A minibinder against a helical face of a DUF892 family protein

The surface covered by the binder was a helical stretch of a DUF892 family protein from Verrucomicrobiota, where aromatic and aliphatic side chains lay among lysines and arginines. All structures and binding outcomes described here were computed, and none was measured in an experiment.

Target sequence: MRDLTIYLNDHLAGSIGAMEMVEDLIETHRDKPLELLLKTLKADIQSDQRDLKLLMEALGVKESKVRKAGAWMAEKASRLKLRVADFGEPDLALLQSLETLSIGIMGKRLLWRTLEAAIAATVRAAGLDLTRLERRAVEQFELVEKQAFKIAQQIFVRDIHGQNKSGGC

Starting binder: SAEKIERNQRILRADFLRYVAQVKALVEELSPELSEDERKELREIGRAQIRRAYTIYRAGQAFLRRQLRRELQ

The predicted pose of the binder on its target:
Amino acid sequence: MRDLTIYLNDHLAGSIGAMEMVEDLIETHRDKPLELLLKTLKADIQSDQRDLKLLMEALGVKESKVRKAGAWMAEKASRLKLRVADFGEPDLALLQSLETLSIGIMGKRLLWRTLEAAIAATVRAAGLDLTRLERRAVEQFELVEKQAFKIAQQIFVRDIHGQNKSGGC
Amino acid sequence: SAEKIERNQRILRADFLRYVAQVKALVEELSPELSEDERKELREIGRAQIRRAYTIYRAGQAFLRRQLRRELQ
């Protein structure tokens, strides 16, 4: 149980960090097109957290208050770094935030796949639908990735065309 | 403009101070519920994160000071 306890608590802690990032992005994108995607993602992360907690309760795995608190502190410190980046290059800071979120979502996909590979019967007995959870993670990743590509295209093409246009009128 | 840069310096300072206060408050809030070993671990994590945030804060202020010098030149 020690390794499984650490594994599940580390993923739960990661979801705390992801939630804090999404909430900050919702606030900074109020009334902008990205807000709807971020609110949908927030709801999905909350649902995944509830399922993970349900599994942990069924297994008798106690949530680590220290790990959750540490994840919260680390994410808020990282948001300070992104604030500094916003002073210089806000579009790039947004791209980097979406990339971090994408990595977190793929980590969640790996959680579900690892549980399927190792203890599928136990997890399903706890009431989790591992197939649906994995599919939802892939869908969330694809939505976030599409937004990241859109932003990257807008800012990188602009940089290249600005450099190429230095000699023209 | 110089005014915008100075405003950003104030925002960054406020964000950093708020972060430090939030970390300290969370450590105090959770400590009564924790074992002695967990409290020690939480305090060590809190100190490490405040040091990290201070490094970020200083780098950010150095960046803004350079921008301000260019604006006033």
């Amino acid at each position: 149980m020690r390794d499984l306890t650490i594994y599940l608590n580390d993923h739960l802690a990661g979801s705390i960090g992801a939630m804090e990032m999404v909430e900050d992005l919702i606030e900074t994108h109020r009334d902008k097109p990205l807000e709807l995607l971020l609110k949908t993602l927030k709801a999905d992360i909350q649902s995944d957290q509830r399922d993970l907690k349900l599994l942990m309760e069924a297994l008798g795995v106690k949530e680590s208050k220290v790990r959750k608190a540490g994840a919260w502190m680390a994410e808020k410190a990282s948001r300070l770094k992104l604030r500094v980046a916003d002073f210089g290059e806000p579009d790039l800071a947004l791209l980097q935030s979406l990339e971090t979120l994408s990595i977190g979502i793929m980590g969640k996909r790996l959680l579900w796949r690892t549980l399927e590979a190792a203890i599928a019967a136990t997890v399903r007995a706890a009431g989790l639908d591992l197939t649906r959870l994995e599919r939802r993670a892939v869908e969330q990743f694809e939505l976030v990735e599409k937004q990241a590509f859109k932003i990257a295209q807008q800012i990188f093409v602009r940089d290249i065309h600005g450099q190429n246009k230095s000699g023209g009128c | 403009s110089a005014e915008k840069i100075e405003r950003n310096q104030r925002i960054l300072r406020a964000d950093f101070l708020r972060y430090v206060a939030q970390v300290k408050a969370l450590v105090e809030e959770l400590s009564p519920e924790l074992s002695e070993d967990e409290r020690k671990e939480l305090r060590e994590i809190g100190r490490a994160q405040i040091r990290r945030a201070y490094t970020i804060y200083r780098a950010g202020q150095a960046f803004l000071r350079r921008q301000l010098r260019r604006e006033l030149q």

The binder laid two helices along this face. Its N8, L12, F63 and L64 gathered around target V84, F87 and G88 at one end. In the middle, its Y19, Q22, V23 and L26 covered target W72 and M73, and at the other end its loop region met target K65 and V66. Below, residues numbered 65 or higher belong to the target and the rest to the binder. Each candidate was made from the running best and compared with it.

The first candidate, D15E/F63W, was predicted to be helpful and became the running best. E15 kept the salt bridge to target R83 and also rested its longer side chain against it, while W63 reached F87 as well as G88. Either added contact could have contributed.

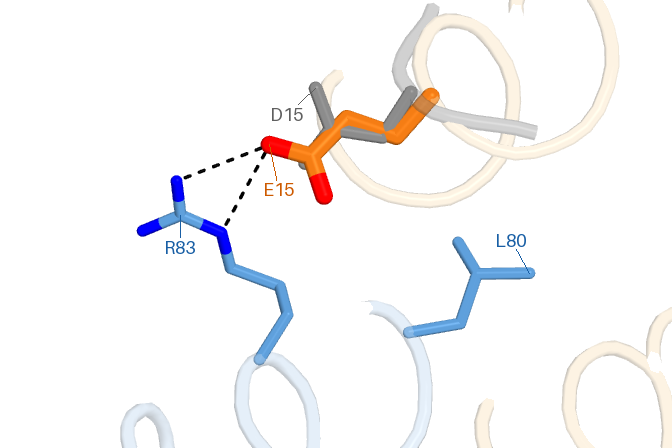
D15E beside target L80 and R83, with the old side chain gray, the new one orange and target residues blue. Each close-up shows one of several predicted models, with close polar atoms joined by dashes; the text counts only contacts that most of the models share.

E33Q/G46A was predicted to be harmless but no improvement, and was set aside. The salt bridge from position 33 to target K65 became a hydrogen bond, and the methyl group of A46 met M73, which glycine had only grazed. Binder L42 lost contact with V66.

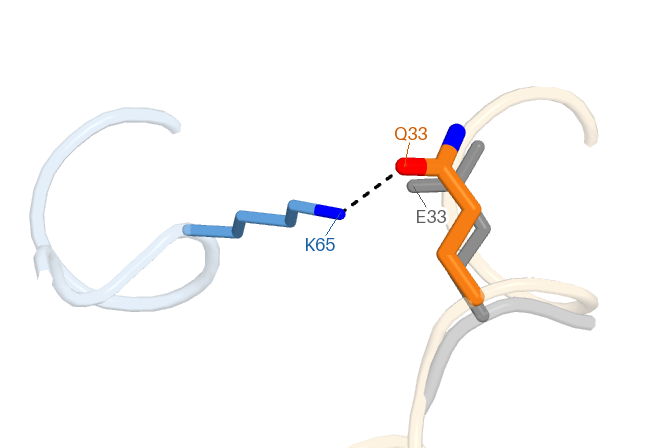
E33Q beside target K65.

For Y19T/E33Q the predicted effect was positive, and both edits were kept. Y19 had lain across target M73, K76 and A77 and hydrogen-bonded to the M73 backbone. T19 touched only K76, while binder I45 gained contact with M73 and Q33 again hydrogen-bonded to K65. Removing the bulky ring may have let the helices settle differently, though Y19T was never tried alone.

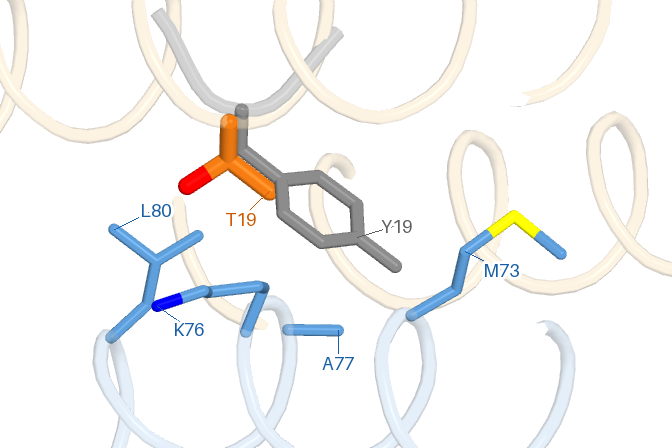
Y19T among target M73, K76, A77 and L80.

N8M/W63V was expected to hurt and was dropped. M8 touched target F87 as asparagine had, but V63 gave up F87 and G88 for V84. The small branched side chain was plausibly a poor substitute for an aromatic ring beside F87, although the edits were not separated.

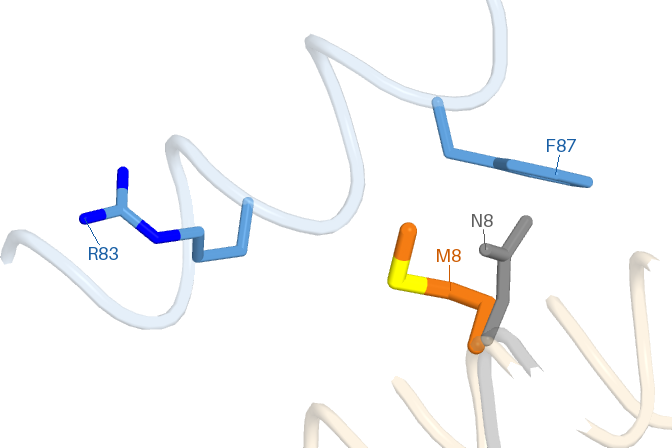
N8M beside target R83 and F87.

With E15D/I56T the predicted effect was neutral, and the running best stood. D15 retained the salt bridge to target R83 without the additional packing, which binder I11 now supplied. On the second helix, T56 still reached L80 and K81 despite being smaller and more polar.

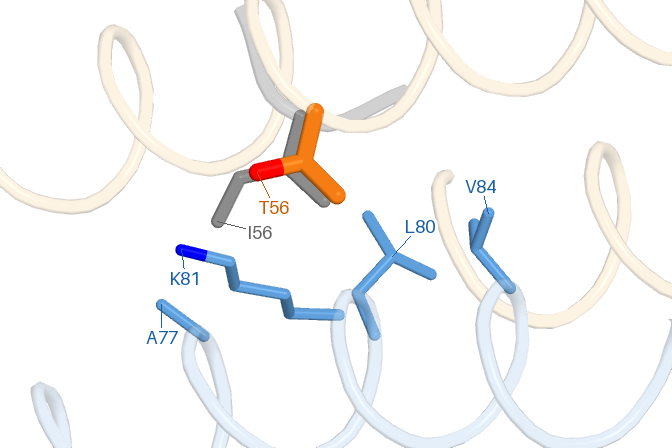
I56T among target A77, L80, K81 and V84.

I11D/L34E was predicted to be harmful and was discarded. I11 had touched target F87, whereas D11 found no lasting partner. In the loop, L34 had leaned on K65 and V66, but E34 only brushed K65 and formed no salt bridge. Both edits seemed to sacrifice nonpolar contact for an unpaired charge.

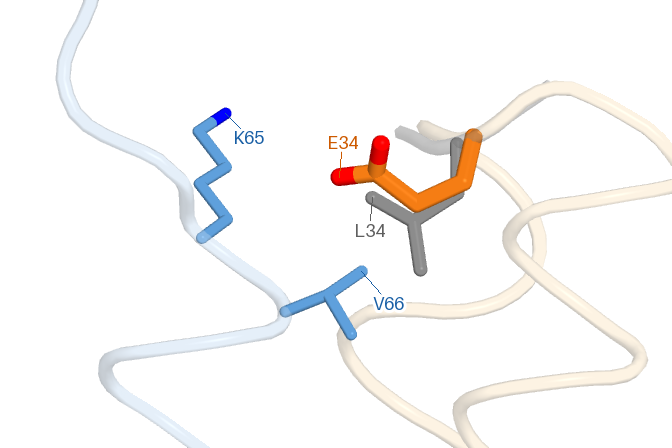
L34E beside target K65 and V66.

E41V/A53I was expected neither to help nor to hurt, and was not retained. V41 largely lost the contact that glutamate had made with target V66, while I53 pressed against A77, which alanine had scarcely reached. These second-helix changes may have offset each other.

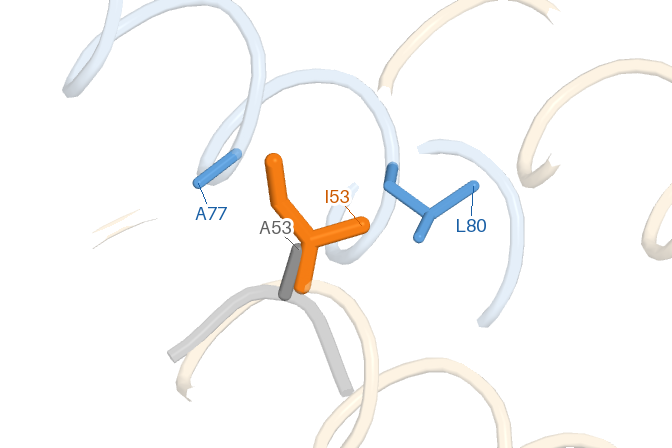
A53I beside target A77 and L80.

The predicted effect of L26V/R52W was negative, so the running best stayed. V26 kept target W72 but lost A69. R52 had hydrogen-bonded to S78 and the A74 backbone, whereas W52 merely skimmed A77 and S78. Losing the flexible hydrogen-bond donor was a plausible cost, though not an isolated one.

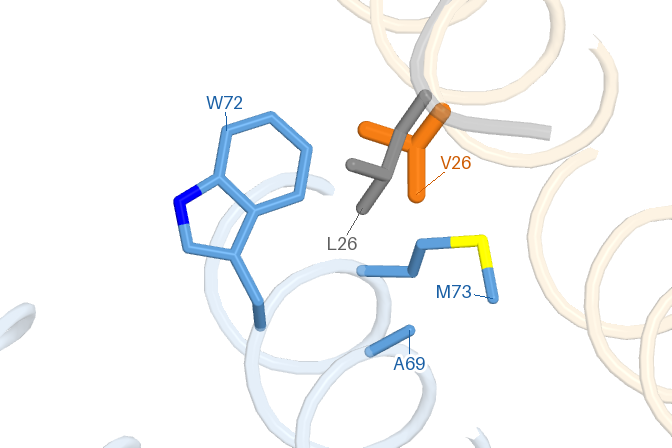
L26V among target A69, W72 and M73.

Q22R/L26A made little predicted difference and was not carried forward. R22 kept target W72 and added K76, but brought its positive charge close to both K76 and R79. A26 touched W72 and lost A69, as valine had, which hinted that R52W was the costlier edit in the preceding candidate.

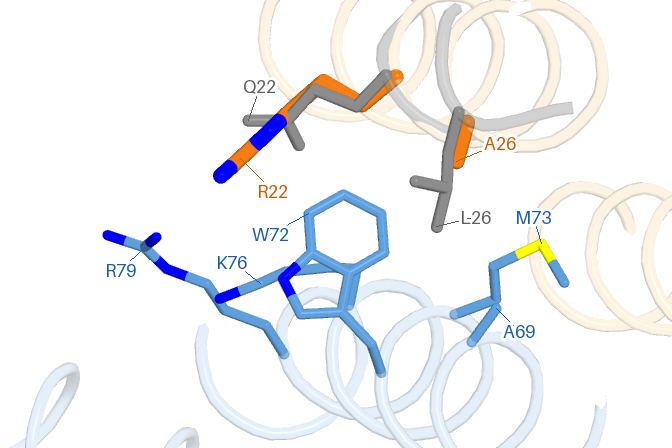
Q22R/L26A among target A69, W72, M73, K76 and R79.

E15V/Q49F was expected to hurt and was rejected. V15 could not form the salt bridge to target R83 and hardly reached L80. F49 kept M73 and traded A74 for K76 and A77, while binder R52 lost its hydrogen bond to the A74 backbone. The new nonpolar contacts apparently did not repay the lost polar ones.

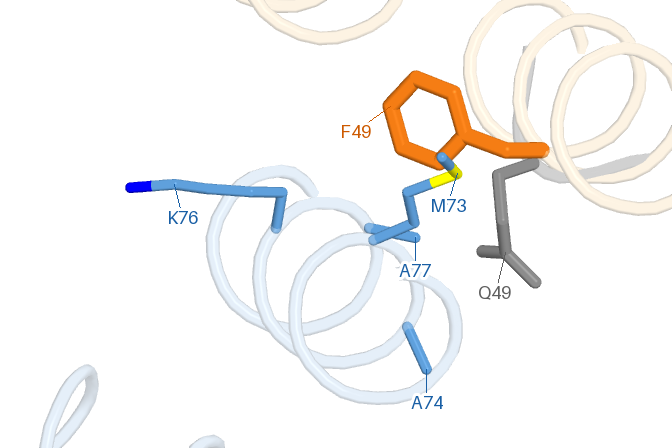
Q49F among target M73, A74, K76 and A77.

For N8Q/Q22E the prediction was essentially unchanged, and neither edit was kept. Q8 lay against target F87 and E22 against W72, just as their predecessors had. The new carboxylate formed no salt bridge with nearby K76.

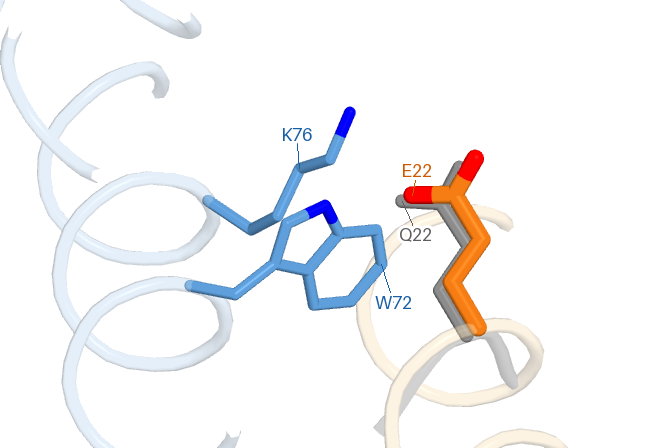
Q22E beside target W72 and K76.

N8M/V23T was predicted to be helpful and became the running best. M8 now spanned target R83 and F87, while T23 preserved valine's contact with M73. Along the first helix, I5 replaced I11 against F87, and L12 and E15 gained L80. The long, flexible methionine may have improved the fit, although T23 could have shared the credit.

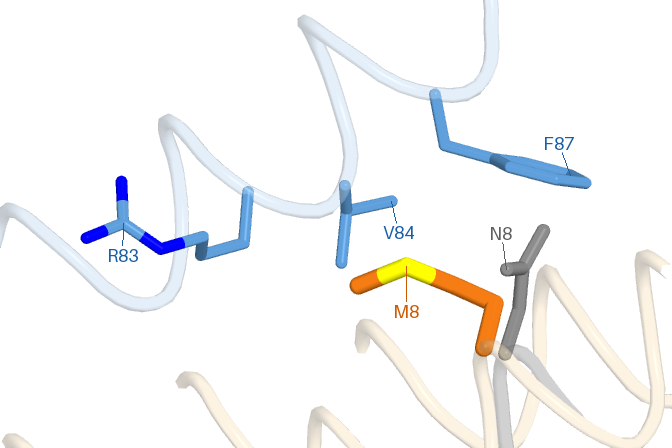
N8M among target R83, V84 and F87.

E15D/Q49E had a negative predicted effect and was dropped. D15 kept its salt bridge but no longer nestled against target L80 and R83, and the recently gained contacts of binder I5, M8 and L12 disappeared. E49 touched M73 and A74 as glutamine had. Either the shorter acid or a charge beside these nonpolar residues could have been responsible.

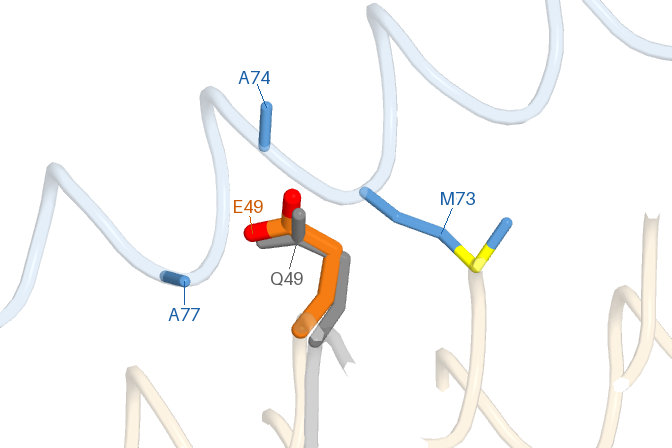
Q49E among target M73, A74 and A77.

I5M/E38A was predicted to be very harmful and was discarded. M5 did not hold the contact with target F87, and A38 nearly lost V66, against which glutamate had rested. M8 also lost R83, and L12 and E15 lost L80. Loosening both ends of the interface together might explain the size of the effect.

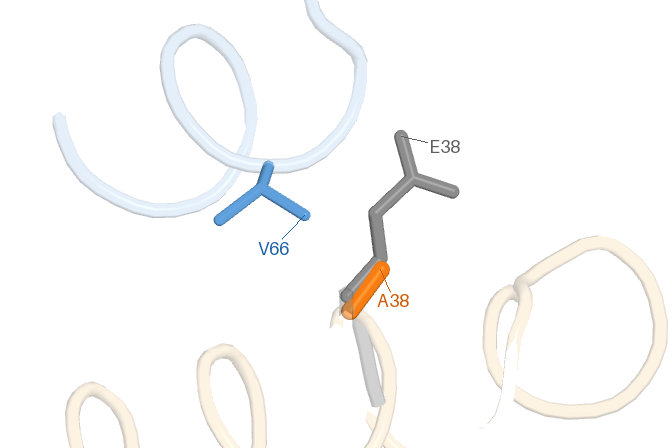
E38A beside target V66.

M8N/E15D, which restored two starting residues, was expected to hurt and was not adopted. N8 kept target F87 but lost R83, D15 kept only its salt bridge, and binder I5 and L12 lost F87 and L80 respectively. Longer side chains seemed to suit this patch, although aspartate had been tolerated in E15D/I56T.

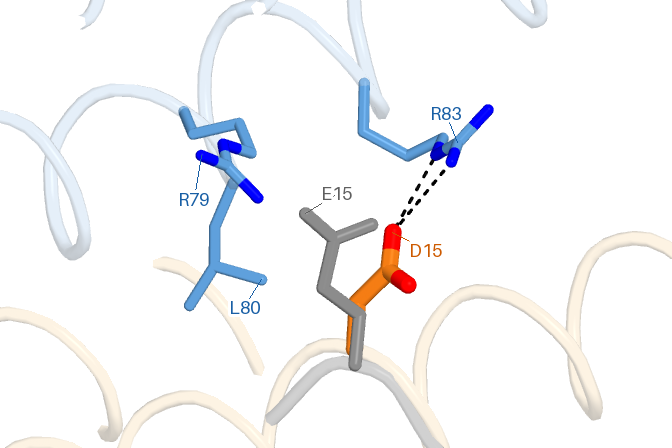
E15D among target R79, L80 and R83.

The best design overall carried N8M/D15E/Y19T/V23T/E33Q/F63W. Its predicted binding was far better than that of the start, and its interface was modelled with confidence.

Final binder: SAEKIERMQRILRAEFLRTVAQTKALVEELSPQLSEDERKELREIGRAQIRRAYTIYRAGQAWLRRQLRRELQ

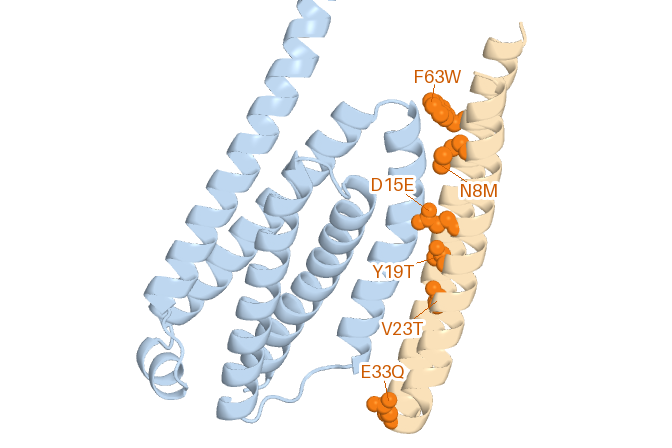
The whole final complex, with the target pale blue, the binder pale orange and side chains that differ from the start as orange spheres.

The predictions favored broad nonpolar coverage of target L80, V84 and F87, supplied by binder I5, M8, L12, F16, I56, W63 and L64, together with a glutamate at 15 that both paired with R83 and lay against it. In the middle they favored compact threonines at 19 and 23, a neutral glutamine at 49, and an arginine at 52 donating hydrogen bonds to A74 and S78. Positions 22 and 26 accepted varied side chains over target W72. Around the loop, Q33 sufficed for K65, while L34 and E38 covered V66.

Because edits came in pairs, the things to avoid remained inferences: acids in place of the hydrophobic residues at 11 and 34, small side chains at 38 and 63, loss of the isoleucine at 5, and nonpolar replacements that removed the salt bridge at 15 or the hydrogen bonds at 52.